# Substitutions in a nanobody against a thiamine-binding protein domain

The target was a thiamine-binding protein domain-containing protein.

Target sequence: MSVLMEIAMFPTDVGESKSKYVAEVLKVIEESGLPYQLTPMATIVEGESVEEVSALIPKMYHALEKMGCGRVYSVAKFDIRPGKSNRLKQKVESVQKHFSS

Starting nanobody (VHH), numbered sequentially along the chain: QVQLQESGGGLVQPGGSLRLSCAASGSTSNIYRMGWYRQAPGKQREQVATIRSDGTIRYADSVKGRFTISRDNAKNTVYLQMNSLKPEDTAVYYCNAMWPISPYLRGASWGQGTQVTVSS

The two are predicted to dock like this:
């Protein structure tokens, strides 16, 4: 099973400079050992189950809570494909092939 | 294109010790982080210890002071010395390696796992 979770999570009560908070959230994803891709608006993580990727969400929130954030905004999107694997790398490579043809 | 092979698991009594090894092969020059994770039956896989190429080490709170991670860069091998083992350390232990596919895309490789059983 391949589960892609695209997630953004950041505080809304800390003014305009959010980068240190986003960096703390990214450490949670790094520590999971799961493959991931950074994008300008979100991070995409691939796991083998919905449970595996969803377990990151509370950890990401608690990282911000420890930093004293009073209000957090997040959006998570999921693409779930039973019987597939390694889709994160494959999806990027498939698009690149069509551009280079 | 990183393959990982764990070894050193087994059955041990409470208070005992084991040393796990993980040898990396393939395209190993770009590995920036290696570590150990474990999964007990019915539980999610959890981080145990990690070591980065710059030498930064992290431990889970549950193993701090009892487990030591180390790396032999010449052999592309990481070790986990596990002392003062407890029944709750019983799990399959997995080696993980992370490497950049591109500046923004991180790949991960997992070993097949080695069983550690701590029982009286």

All structures and binding outcomes described here were predicted by computer rather than measured.

Mutant 1. Y32->W/Y104->F was predicted to be tolerated, and the starting nanobody remained the working design. In the binder's CDR1 loop, Y32 had only grazed target E30 and Y36, whereas the larger tryptophan rested against E30. In CDR3, F104 kept the tyrosine's packing and backbone-to-backbone hydrogen bond with target L38. Neither interaction requires a side-chain hydroxyl, which probably explains why it could be spared.

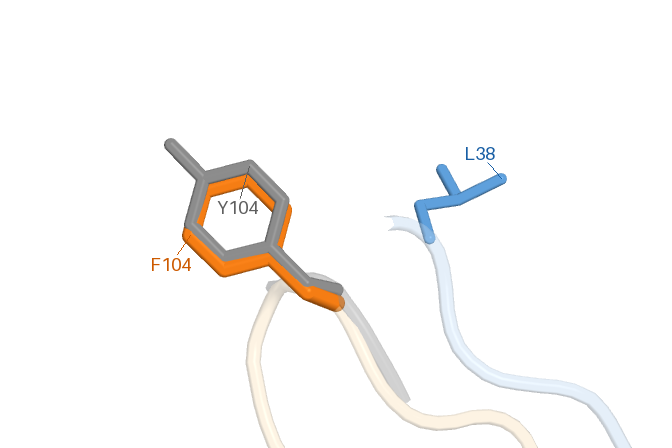
Y104->F beside target L38, with the old side chain in gray, the new one in orange and the target residue in blue. In every panel, a dashed line is a polar contact in that particular model; the discussion ignores those that don't recur across predictions.

Mutant 2. W99->Y came out ahead in the prediction and became the working design. Neither residue at this CDR3 position made lasting contact with the target, so the contacts did not explain the gain. The smaller ring may have suited the loop's shape better.

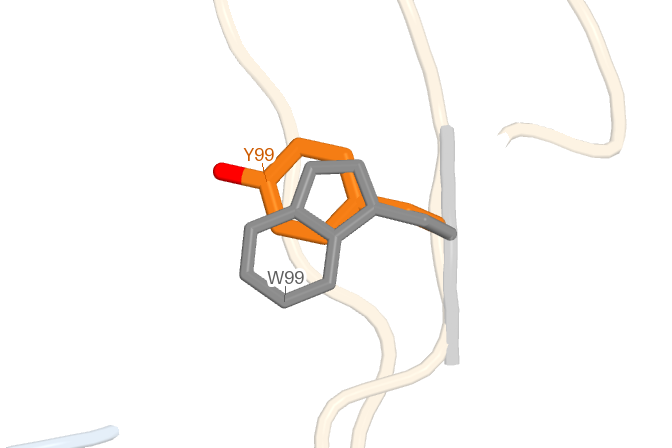
W99->Y, with no target residue near enough to be drawn.

Mutant 3. N96->S was predicted to diminish binding and was dropped. At the base of CDR3, the asparagine had lain against target G33 and hydrogen-bonded to its backbone, while serine made no consistent contact. Glycine leaves its backbone accessible, but serine was probably too short to reach it.

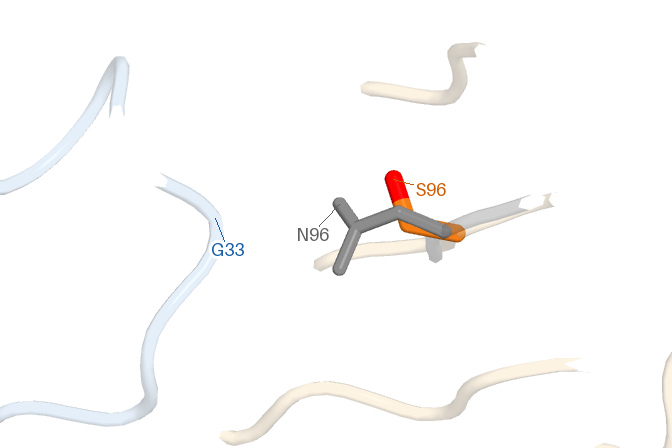
N96->S beside target G33.

Mutant 4. L105->V/R106->I left predicted binding about the same and was not carried forward. In CDR3, V105 still touched target Q37 but exchanged target L88 for V92. I106 retained the packing and backbone hydrogen bond with target Y36, suggesting that this position did not need a positive charge. Elsewhere, binder N96 lost its packing against target G33.

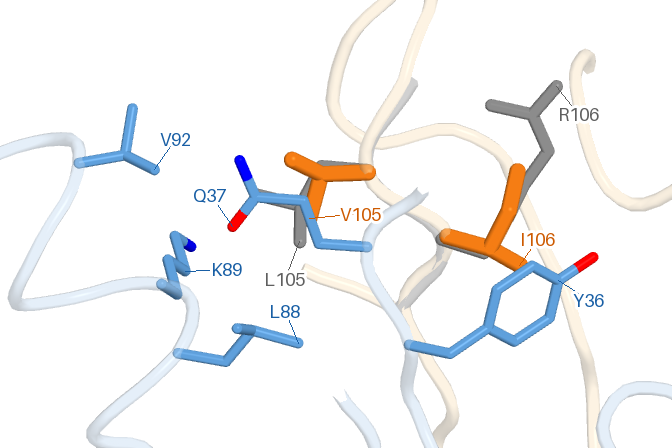
L105->V/R106->I with target Y36, Q37, L88, K89 and V92.

Mutant 5. The predicted effect of S102->T was neutral, so serine stayed. Neither residue engaged the target steadily from this part of CDR3, and the added methyl group apparently mattered little.

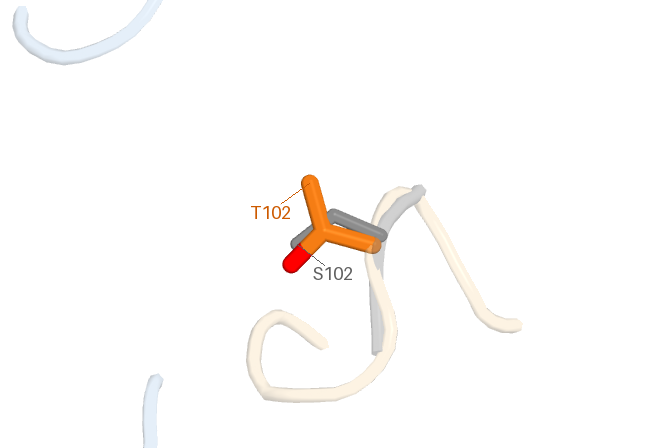
S102->T, with no target residue close enough to show.

Mutant 6. R33->K/R58->K came out level with the working design and was not adopted. In CDR1, R33 had hydrogen-bonded to the backbone of target E30 and leaned on E30 and E31. Lysine kept the E30 contacts and added a salt bridge there, but no longer packed against E31. In CDR2, K58 preserved the salt bridge to target E31 and added packing. Either positive side chain seemed to suit these acidic helix residues.

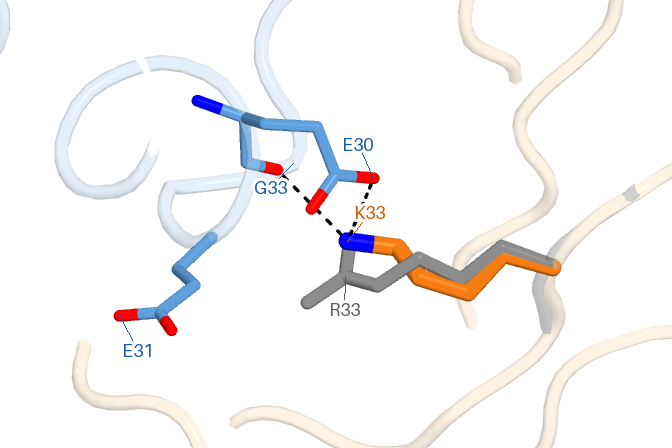
R33->K with target E30, E31 and G33.

Mutant 7. R33->K/L105->F was predicted to be tolerated, leaving the working design unchanged. K33 again held the backbone of target E30 and formed a salt bridge with its side chain. F105 kept the leucine's contact with target L88 but traded Q37 for Y36 and K89. That surface evidently had room for a ring, although the pair brought no net benefit.

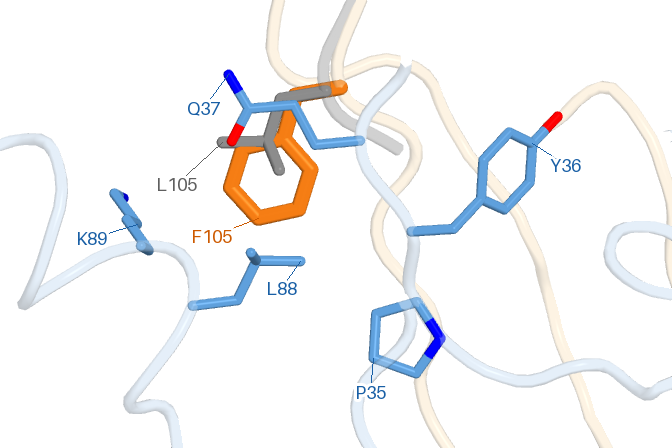
L105->F with target P35, Y36, Q37, L88 and K89.

Mutant 8. R52->Y/R106->K was predicted to boost binding, and both substitutions entered the working design. In CDR2, the salt bridge from R52 to target E30 gave way to a hydrogen bond and packing from tyrosine, which can offer a glutamate both a hydroxyl and a flat ring. K106 met target Y36 just as arginine had. The visible change was therefore at position 52, but neither substitution was tested alone, so the credit belonged to the pair.

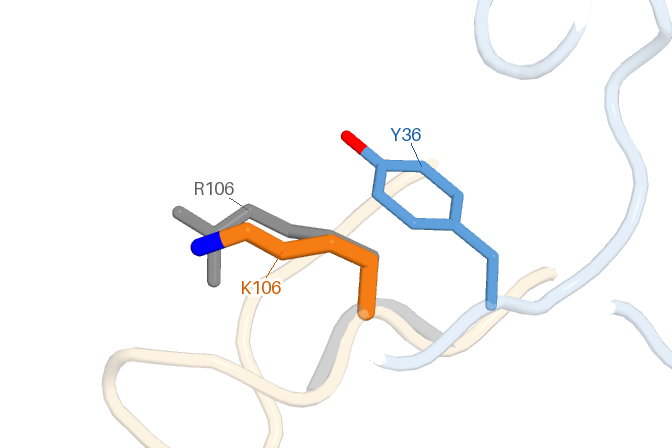
R106->K beside target Y36.

Mutant 9. N96->S, made on the updated working design, gave a predicted loss and was discarded. The hydrogen bond and packing with target G33 disappeared again, and binder M98 lost touch with target L34. A salt bridge gained between binder R33 and target E30 did not make up the difference. Seeing the same result in two backgrounds strengthened the inference that the asparagine's reach mattered.

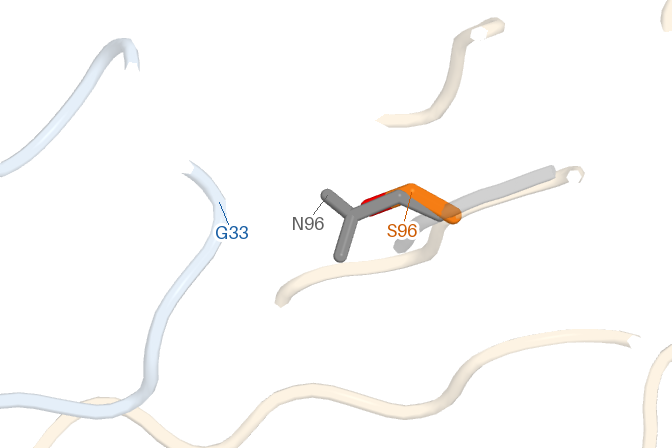
N96->S shown with target G33.

Mutant 10. Y52->H made little difference to predicted binding, and tyrosine was retained. Histidine gave up the hydrogen bond and packing with target E30 and found no stable partner, while binder R33 gained a salt bridge to E30. That bridge may have compensated, or the tyrosine's contacts may have contributed less than their appearance suggested.

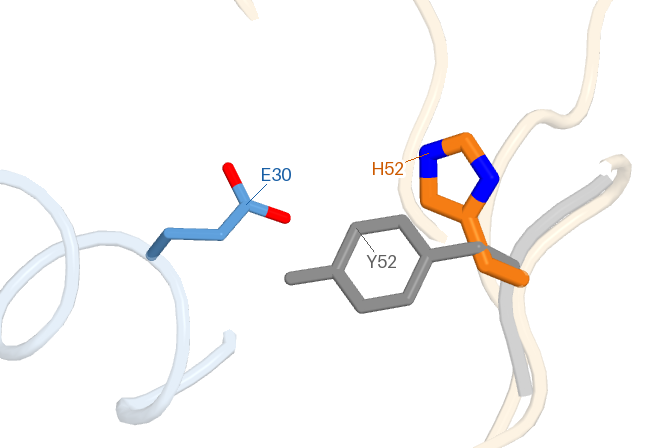
Y52->H beside target E30.

Mutant 11. P100->I was predicted to be advantageous and was carried forward. Neither residue at this CDR3 position touched the target consistently, but binder R33 gained a salt bridge to target E30, and binder A108 settled against target L34. Because proline restricts the backbone, replacing it may have let the loop seat itself better, making the benefit indirect.

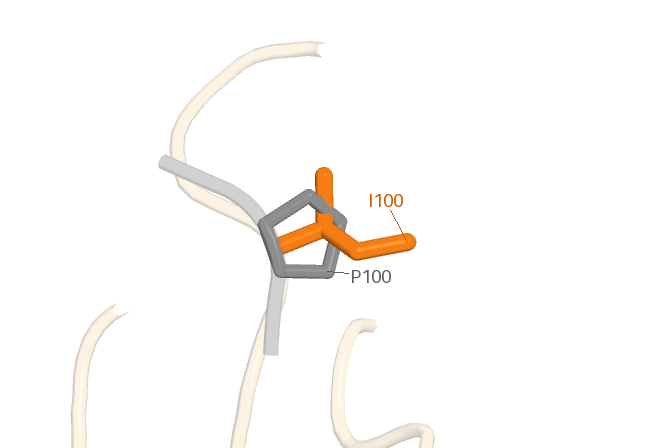
P100->I, with no target residue within drawing range.

Mutant 12. R33->F was predicted to be severely damaging and was rejected. Arginine had engaged target E30 through a hydrogen bond to its backbone, packing and a salt bridge. With phenylalanine, the nanobody could not be placed reliably on the target, so no new contacts could be assigned. The ring has neither a charge nor a hydrogen-bond donor, a likely reason for the contrast with lysine, which has both.

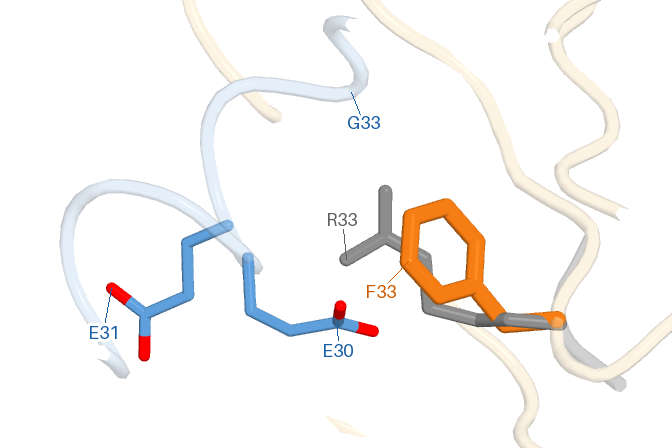
R33->F, overlaid on the earlier design's pose, with target E30, E31 and G33.

Mutant 13. Y104->V came out about even in the prediction and was not kept. Valine maintained the packing and backbone hydrogen bond with target L38. Together with the earlier phenylalanine, this suggested that backbone pairing mattered more here than an aromatic ring.

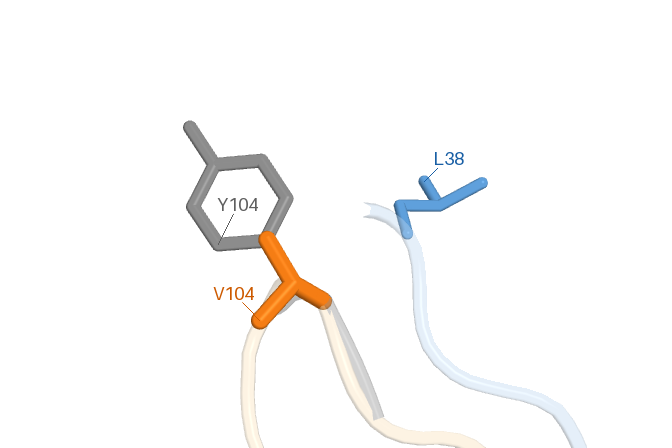
Y104->V beside target L38.

Mutant 14. For M98->T, the predicted effect was negative, so methionine stayed in CDR3. Its long, flexible side chain had covered target G33, L34 and Y36, whereas threonine reached only G33. Binder R33 also lost its salt bridge to target E30 while gaining packing and a backbone hydrogen bond at E31, and binder N96 gained packing against G33. The reduced nonpolar coverage was a plausible cause, though the rearrangement may have contributed.

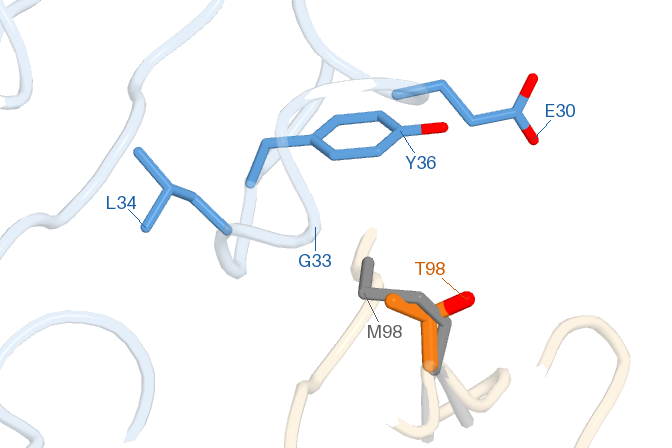
M98->T with target E30, G33, L34 and Y36.

Mutant 15. L105->T produced neither a predicted gain nor a loss, and leucine remained. Threonine gave up target L88 but stayed against Q37 and hydrogen-bonded to it, while binder Y37 added packing with target E31. The new contacts may have balanced the lost hydrophobic one.

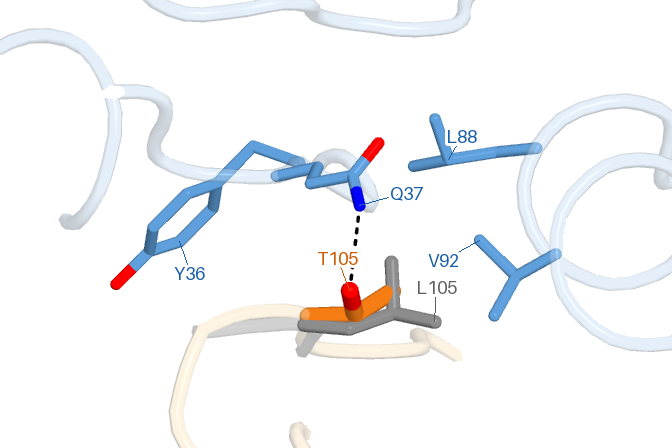
L105->T with target Y36, Q37, L88 and V92.

Mutant 16. Y32->H came out behind in the prediction and was set aside. In this working design, Y32 both hydrogen-bonded to target E30 and rested against it, but histidine kept only the bond. Binder Y52 also lost its hydrogen bond to E30 and binder M98 its contact with target L34, although binder N96 gained packing against target G33. Since tryptophan had been tolerated in an earlier pair, a large ring here may have helped support neighbouring contacts.

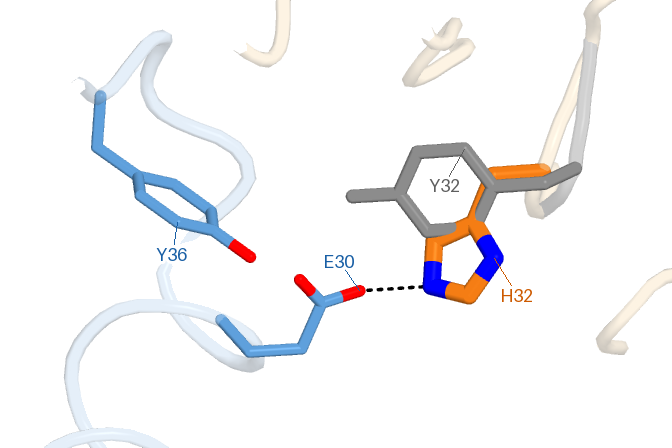
Y32->H with target E30 and Y36.

The best design overall was mutant 11, which carried R52->Y/W99->Y/P100->I/R106->K. It came out far ahead of the starting nanobody in the prediction, and its interface was modelled with confidence.

Final sequence: QVQLQESGGGLVQPGGSLRLSCAASGSTSNIYRMGWYRQAPGKQREQVATIYSDGTIRYADSVKGRFTISRDNAKNTVYLQMNSLKPEDTAVYYCNAMYIISPYLKGASWGQGTQVTVSS

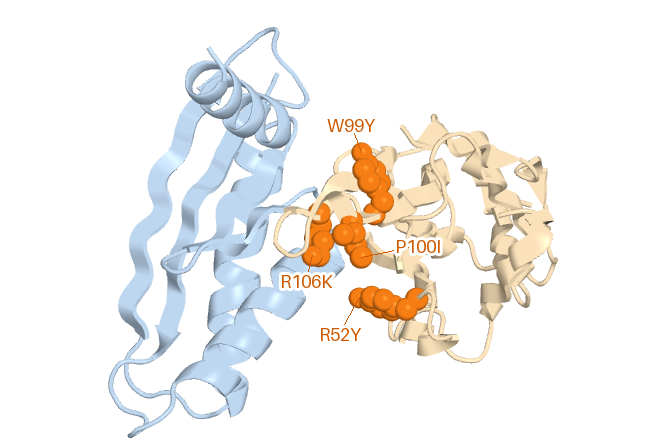
The whole final complex, with the target in pale blue, the binder in pale orange and the side chains that differ from the start as orange spheres.

The predictions favored a binder that surrounded the target's acidic E30 and E31 with positive charges and hydrogen-bond donors. Binder position 33 appeared to need a basic side chain, with arginine retained and lysine tolerated in paired substitutions. Position 58 paired with target E31 as either arginine or lysine. Binder Y32 and Y52 completed the group around E30, with a large aromatic ring preferred at 32 and histidine also acceptable at 52.

Along target G33 to L38, the predictions favored asparagine at binder position 96 to reach the G33 backbone, and a long nonpolar methionine at 98. Binder positions 104 and 106 paired backbone to backbone with target L38 and Y36 and, like 105, accepted varied side chains. Tyrosine at 99 and isoleucine at 100 were favored without steady target contact, perhaps through loop shape. Binder A108 lay against target L34 and P35, while framework Y37 and W110 met the region around target G33, and framework R45 formed a salt bridge with target E52. Those positions were never varied, so their preferences remained unknown.

The changes to avoid, according to the predictions, were shortening binder N96 to serine or M98 to threonine, shrinking Y32 to histidine and, above all, replacing the positive side chain at 33 with an uncharged ring.